# Designing a minibinder against a bacterial MOSC domain

The site on this bacterial MOSC domain-containing protein posed a problem of mixed chemistry. Arginine-rich loops lay beside glutamates and an uncharged stretch of alanine, threonine and proline, and one small binder had to meet them all. The starting design was a 66-residue minibinder with two helices. All structures and binding outcomes described here came from computation, and none was measured.

Target sequence: MTGRLIAIARRAKPRLPMESLTAAAVTVEAGVEGDIRGRPGDRQVTVLAIEAFKAAVADVPGADPATPWTTRRANLLVEGIDLPRQPGAVLTIGTLTLEVTGETEPCERMDAQLPGLTAALTPDWRGGVTCRVLASGRVAIGDGVVVGV

Starting binder: SAYERRYFRLMGIQFRRRARRMRRLLRRRRNGEELDPADAEDLDDYLIAYARYLVEYRAYLRYLRQ

Computed backbone of the complex, before any changes:
């Protein structure tokens, strides 16, 4: 099963909005280039599936279906693939290889923008996955996303 | 309502899932460690959100008892 990378985002400092990129270096040492969370560790790179995000928004009464995905602050937005809900699973995106480490913790700031979104993202790892970089690579919008090597 | 009951349950699950990490971060800060900026942001956001959640949940429970 092959998905597609449809957005890339990062932020350089606490409290800043996410910045969109069309392509990025993603490295073992720094994660997504310039990202505040990029240091090695379990939360180095976050991946969100647009389908899971939209399902969560649909569960929030009165929510705008066009709520931007950046409301759930994540580095890589993917489409057309079911993200593995198993630590140790491998994702390949472009030339980048990631290891899933767990589910992405919700950010309560989301509920300032859309009350109820944290709760709606709780089922089924809808908030996405945290990853570490296994092999440095480069990603660009449009790149294929596959589970495994 | 059924929505409110589900909402508070799911929020409770989220706070419990993060509790171990947040207790660890809080302990490190109490011991004088300067936390990495992203971890400090996470801890501050969690503490504020959890305090607000407790106020809202107690109000909801009072409403149900009336």
């Amino acid at each position: 099963m092959t998905g597609r990378l449809i957005a890339i985002a990062r932020r350089a400092k606490p409290r800043l909005p996410m910045e969109s990129l069309t392509a990025a270096a993603v490295t073992v040492e720094a994660g997504v280039e310039g990202d505040i969370r990029g240091r090695p560790g379990d939360r180095q790179v976050t991946v969100l599936a647009i389908e899971a995000f939209k399902a969560a928004v649909a569960d929030v009464p009165g929510a705008d279906p066009a709520t931007p995905w950046t409301t759930r602050r994540a580095n890589l937005l993917v489409e057309g693939i079911d993200l593995p809900r198993q630590p140790g699973a491998v994702l390949t995106i472009g030339t980048l290889t990631l290891e899933v480490t767990g589910e992405t913790e919700p950010c309560e700031r989301m509920d300032a923008q859309l009350p109820g979104l944290t709760a709606a993202l709780t089922p089924d790892w809808r908030g996405g996955v945290t990853c570490r970089v296994l092999a440095s690579g480069r990603v660009a919008i449009g790149d294929g996303v596959v589970v495994g090597v | 309502s059924a929505y409110e009951r589900r909402y508070f349950r799911l929020m409770g699950i989220q706070f419990r899932r993060r509790a171990r990490r947040m207790r660890r971060l809080l302990r490190r800060r109490r011991n004088g460690e300067e936390l990495d900026p992203a971890d400090a942001e996470d801890l501050d956001d969690y503490l504020i959100a959890y305090a607000r959640y407790l106020v809202e949940y107690r109000a909801y429970l009072r409403y149900l008892r009336q």

Each variant was made from, and compared with, the best design so far, called the parent. Swapped positions always belong to the binder.

## The target's loops around R37

The first variant swapped D to L at position 42, in helix 2, where the aspartate had formed a salt bridge with target R37. Predicted binding deteriorated. Leucine only grazed R37, and having no charge, it probably could not replace the lost attraction.

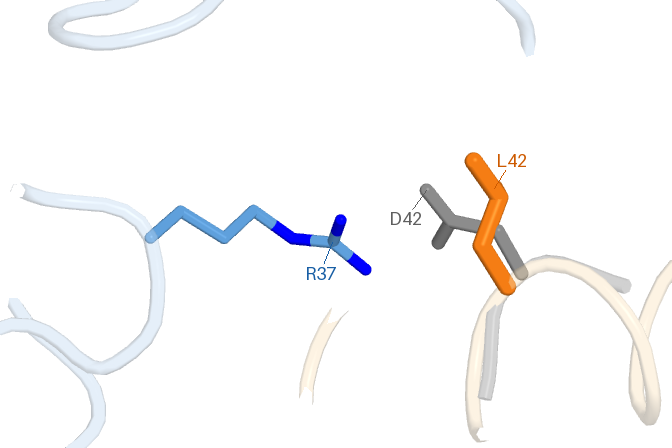
D to L at position 42 near target R37, with the old side chain gray, the new one orange and target residues blue. Only one of the repeated predictions is pictured each time, with dashes for its possible hydrogen bonds; the text counts only contacts that most of the models share.

Next came R to W at position 21 and R to N at position 52. Binder R21, in helix 1, had bridged to target E105 and rested against target R43, close to the like charges of R43 and R37. Binder R52, in helix 2, had no lasting contact. The pair seemed to hurt modelled binding. Neither new residue engaged the target, and binder R18 lost its packing on target P106 while drawing near target R43. Repulsion may simply have moved to another arginine, though neither swap was tested alone.

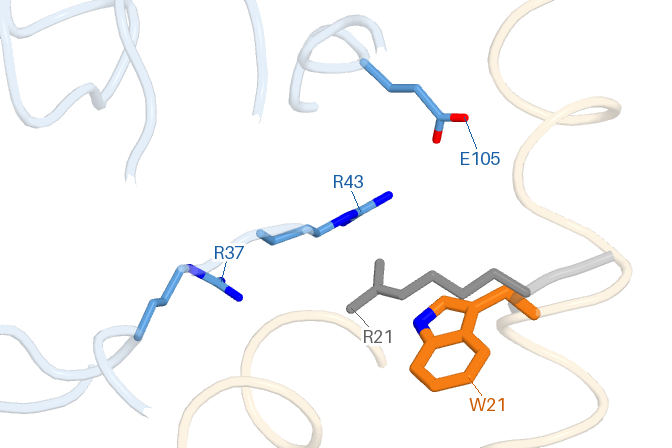
R to W at position 21, with target R37, R43 and E105.

P to I at position 37 replaced a helix 2 proline that lay against target P14. The predicted outcome was a wash. Isoleucine kept that contact and added target I36, but binder A38 lost I36, so the changes may have cancelled.

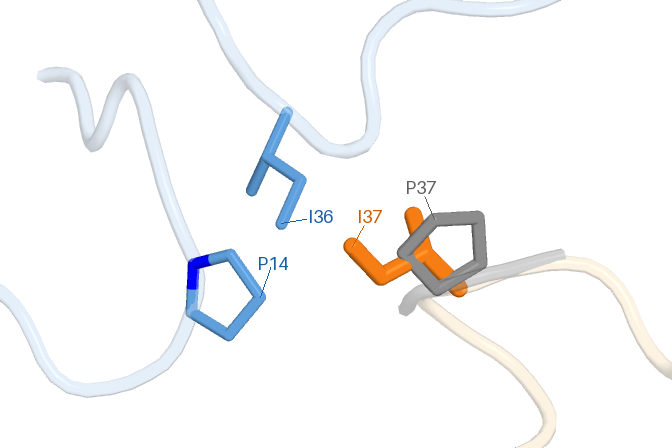
P to I at position 37, with target P14 and I36.

## The acidic patch and the far end of helix 2

R to K at position 17 came with A to G at position 49. The arginine, in helix 1, had packed and paired with target E103, while the alanine, in helix 2, had leaned on target E108. This variant looked like a better binder in the predictions and became the parent. Lysine preserved both interactions with E103, and glycine scarcely reached E108. Binder F15 now packed on E108, and binder E41 gained a salt bridge to target R73. The smaller side chains may have let the helices settle differently, but the credit could not be divided.

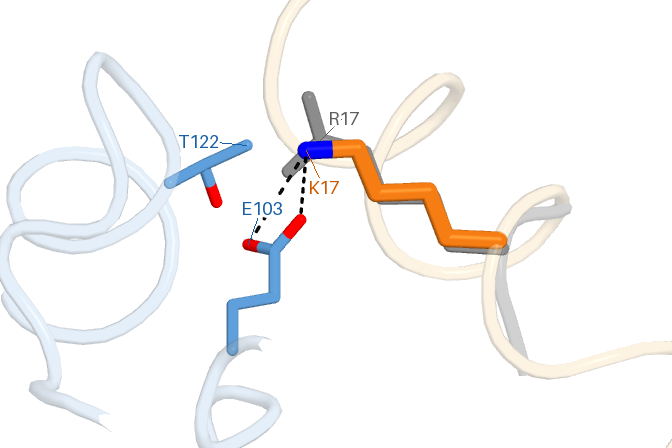
R to K at position 17, with target E103 and T122.

E to D at position 56 shortened a helix 2 side chain with no persistent target contact. Computed binding remained comparable, and the parent was kept. Aspartate also stayed clear of the target, so the same charge on a shorter arm presumably changed little.

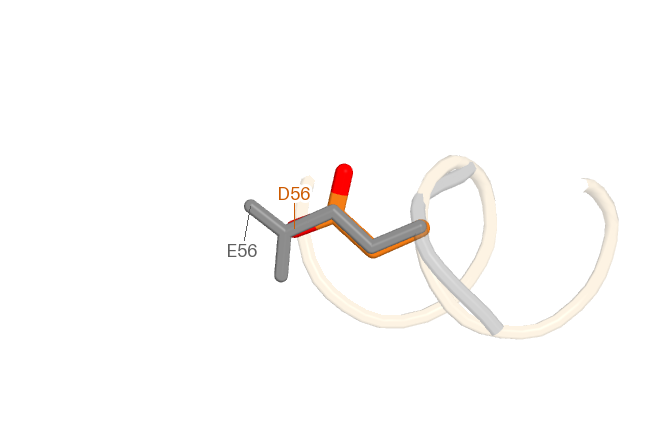
E to D at position 56, with no target residue near enough to draw.

## The uncharged surface and the arginine cluster

L to I at position 10 was combined with Y to H at position 46. The leucine, in helix 1, had covered target A119, T122 and P123, while the tyrosine, in helix 2, had brushed target E108. The swaps seemed to hurt predicted binding badly. Isoleucine no longer reached P123, histidine made no stable contact, and binder K17 lost its packing on target E103. Branching nearer the backbone may have spoiled the fit at position 10, although the histidine could also have contributed.

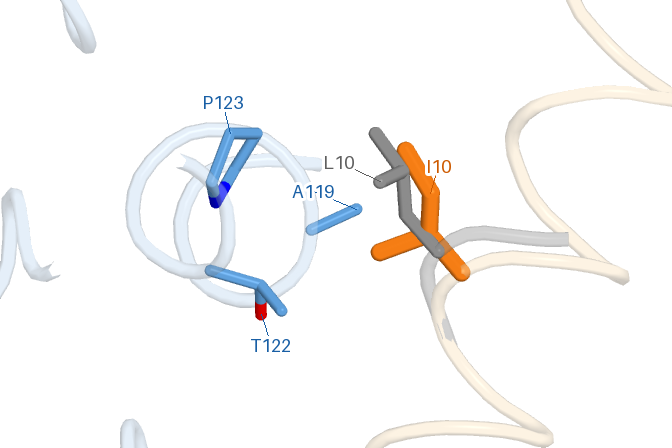
L to I at position 10, with target A119, T122 and P123.

Another variant swapped K to Y at position 17 and E to I at position 41. The lysine had paired with target E103. The glutamate, in helix 2, had bridged to target R11, R15 and R73, packed against P14 and R15, and hydrogen-bonded to the R15 backbone. The modelled outcome was a large loss. Tyrosine still lay on E103, and isoleucine retained only P14. Removing complementary charges from both helices was the likely cause.

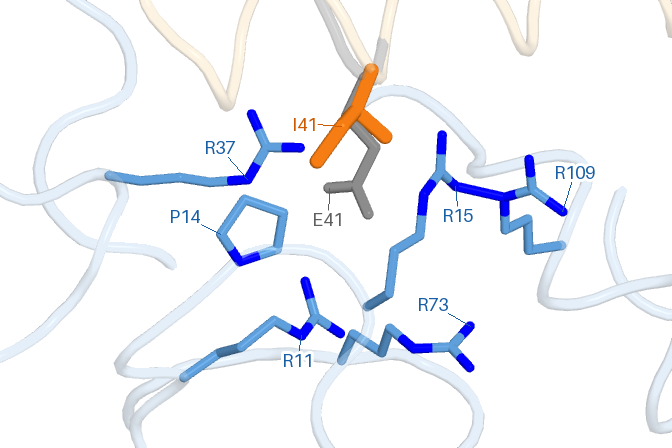
E to I at position 41, with target R11, P14, R15, R37, R73 and R109.

Y to W at position 3 was paired with E to K at position 41. The tyrosine, early in helix 1, had rested on target P61, and the glutamate had sat in the target's arginine cluster. The variant was predicted to be a far worse binder. It could not be placed reliably on the target, so its contacts were unknown. A lysine among arginines would plausibly be repelled, but the bulkier tryptophan could not be ruled out.

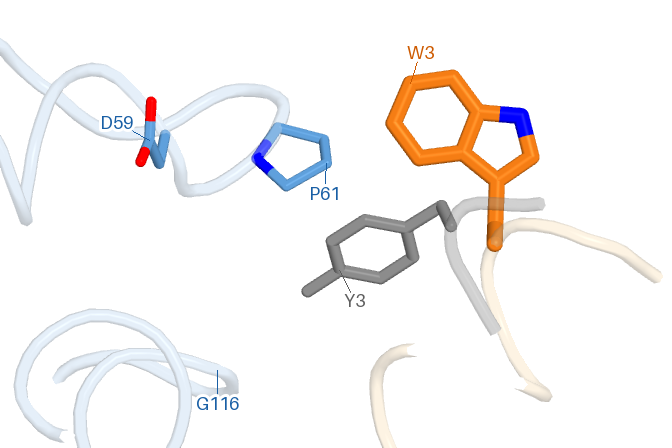
Y to W at position 3, with the variant laid onto the earlier design's pose beside target D59, P61 and G116.

Y to E at position 3 and M to N at position 11 replaced helix 1 residues that had packed on target P61 and on target T118 and A119, respectively. Expected binding deteriorated sharply. Glutamate only skimmed P61, asparagine barely met target D111, T118 and A119, and binder Y7 lost its hold on A119. Smaller, polar side chains probably covered this surface poorly.

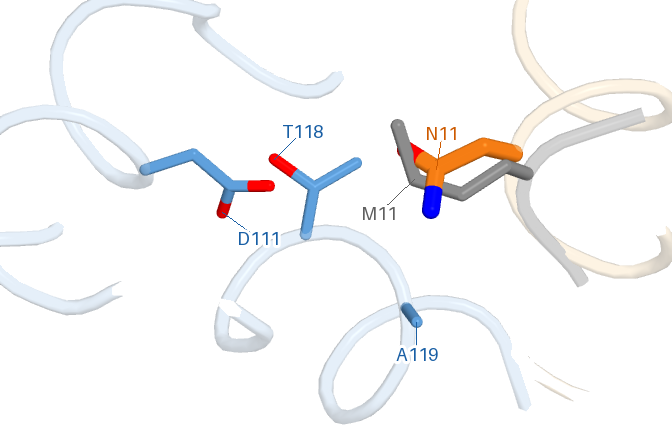
M to N at position 11, with target D111, T118 and A119.

In helix 2, D to Y at position 42 accompanied D to M at position 44. The former aspartate had paired with target R37, and the latter had lightly touched target R15. Together the swaps seemed very harmful to computed binding. Tyrosine packed on target P106 and C107 and hydrogen-bonded to the P106 backbone, while methionine found no regular partner. As with leucine at position 42, the R37 salt bridge was gone, and the new contacts apparently could not make up for the lost charges.

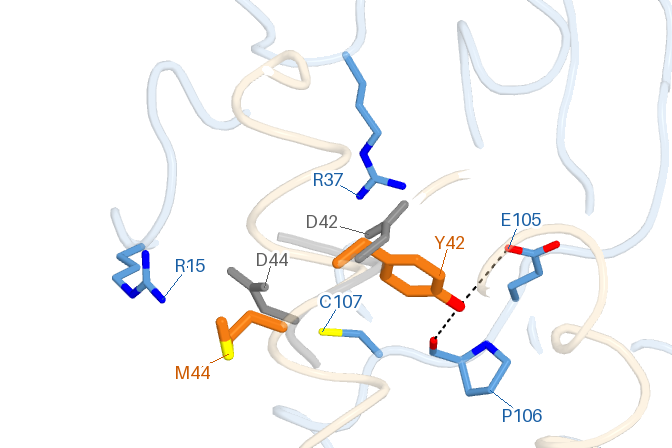
D to Y at position 42 and D to M at position 44, with target R15, R37, E105, P106 and C107.

L to V at position 10 altered only the leucine spanning target A119, T122 and P123. The prediction was a heavy loss. Like isoleucine, valine kept A119 and T122 but missed P123, and binder K17 again stopped packing on target E103. Both replacements are nonpolar and branch at the beta carbon, which suggested that leucine's shape and reach mattered, perhaps along with its stronger preference for helices.

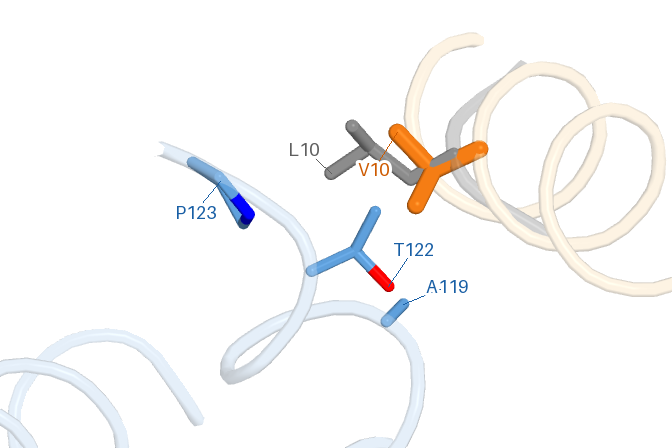
L to V at position 10, with target A119, T122 and P123.

Y to V at position 3 and Y to L at position 7 removed helix 1 rings that had lain on target P61 and A119, respectively. In the model, this looked like a much worse binder than the parent. Valine lost steady contact, and leucine hardly touched A119. The smaller side chains probably could not span the gap, though their separate effects were unresolved.

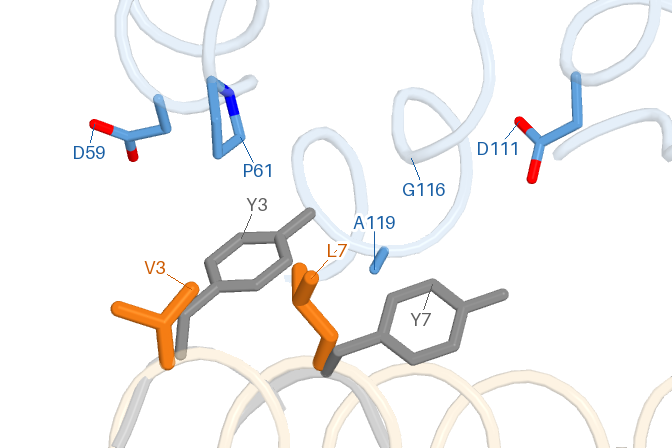
Y to V at position 3 and Y to L at position 7, with target D59, P61, D111, G116 and A119.

## Around target P14, P106 and E108

P to D at position 37 came with Y to F at position 46. The proline had packed on target P14, and the tyrosine had grazed target E108. Predicted binding remained comparable, leaving the parent in place. Aspartate lay against target P14 and I36, phenylalanine still grazed E108, and binder E41 added a salt bridge to target R37. Position 37 thus appeared tolerant of very different side chains, and the tyrosine hydroxyl at position 46 seemed dispensable.

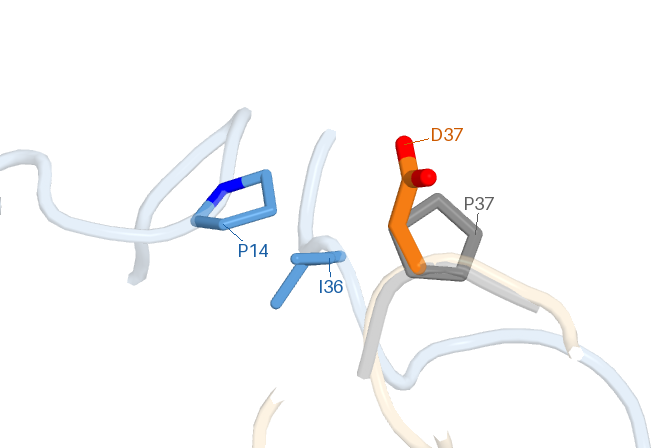
P to D at position 37, with target P14 and I36.

R to N at position 18 removed a helix 1 arginine that had packed on target E105, hydrogen-bonded to the target P106 backbone and bridged to target E108. The swap seemed not to matter for modelled binding and was not kept. Asparagine retained only the E105 packing, and binder R21 lost its bridge to E105. New contacts, from binder Y7 to target G116 and binder D45 to target R73, may have compensated.

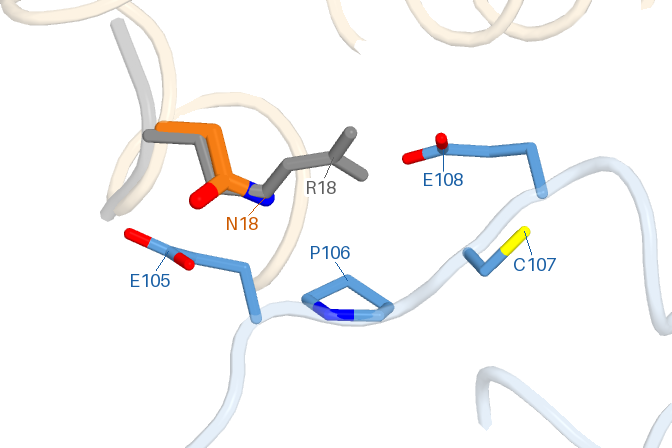
R to N at position 18, with target E105, P106, C107 and E108.

Q to A at position 14 trimmed a helix 1 glutamine that, in the parent, had packed on target P106 and T118 and hydrogen-bonded to target E108. The computed outcome was a gain, and this variant became the parent. Alanine only brushed target T118 and T122. However, binder Y7 reached target G116, binder I13 packed on T122, and binder K17 hydrogen-bonded to the T122 backbone, although binder R21 lost its bridge to target E105. Removing bulk may have let the helix sit closer, outweighing the glutamine's own contacts.

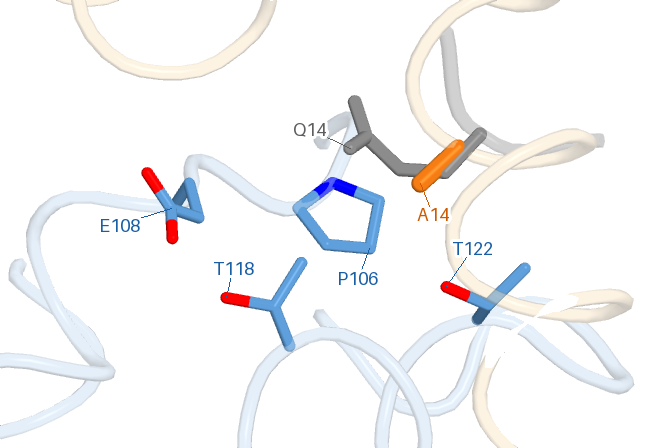
Q to A at position 14, with target P106, E108, T118 and T122.

## Helix positions outside the contact surface

L to D at position 25, in helix 1, was combined with E to D at position 56, in helix 2. Neither original residue had stayed in contact with the target. The variant was predicted to bind neither better nor worse, so the parent stood. Both aspartates remained off the interface, which probably explained the tolerance. Binder R21 regained its bridge to target E105 without evident benefit.

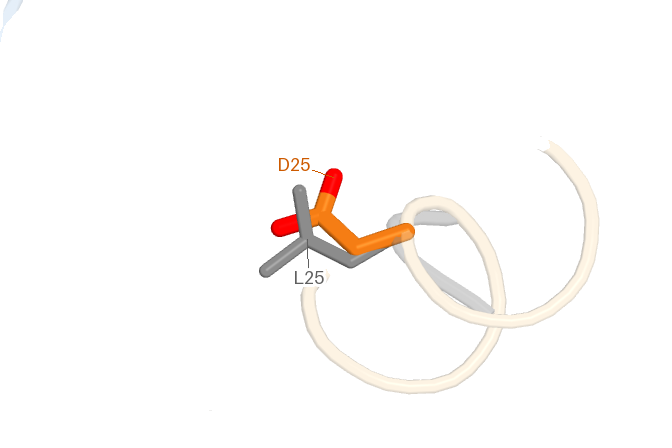
L to D at position 25, with no target residue near enough to draw.

R to A at position 23, in helix 1, and A to P at position 51, in helix 2, also replaced residues without lasting target contacts. Expected binding remained comparable, and neither swap was retained. The new residues stayed off the target, while binder A14 packed on target P106 and binder R21 paired with target E105. Proline usually disturbs a helix, and the contacts did not explain why it was tolerated here.

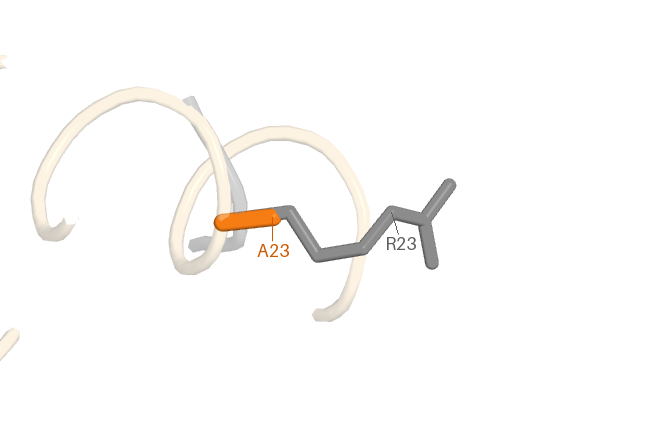
R to A at position 23, with no target residue near enough to draw.

## The whole interface

The best design carried Q to A at position 14, R to K at position 17 and A to G at position 49. It was predicted to bind far better than the start, with a confidently modelled interface.

Final binder: SAYERRYFRLMGIAFRKRARRMRRLLRRRRNGEELDPADAEDLDDYLIGYARYLVEYRAYLRYLRQ

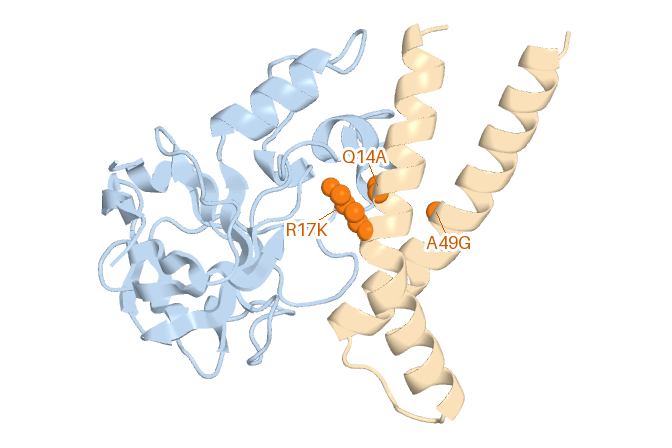
The final complex, with the target pale blue, the binder pale orange and side chains that differ from the start shown as orange spheres.

On helix 1, the predictions favored broad, largely nonpolar side chains: binder Y3 on target P61, Y7 on target G116 and A119, and M11 on target T118 and A119, although these were only swapped in pairs. The evidence was most direct for leucine at position 10, reaching target P123. The preferred design also had a small residue at position 14, a positive one at position 17 facing target E103, and glycine at position 49.

Opposite the target's arginines, the predictions favored acids, especially binder E41 beside target R11, R15 and R73, and binder D42 beside target R37. Binder D36, D39 and D45 also formed salt bridges but were never varied. Positions 18, 37 and 56 tolerated the swaps tried. The changes to avoid, on these predictions, were beta-branched residues at position 10, smaller or more polar replacements at positions 3, 7 and 11, and removal or reversal of the negative charges at positions 41 and 42.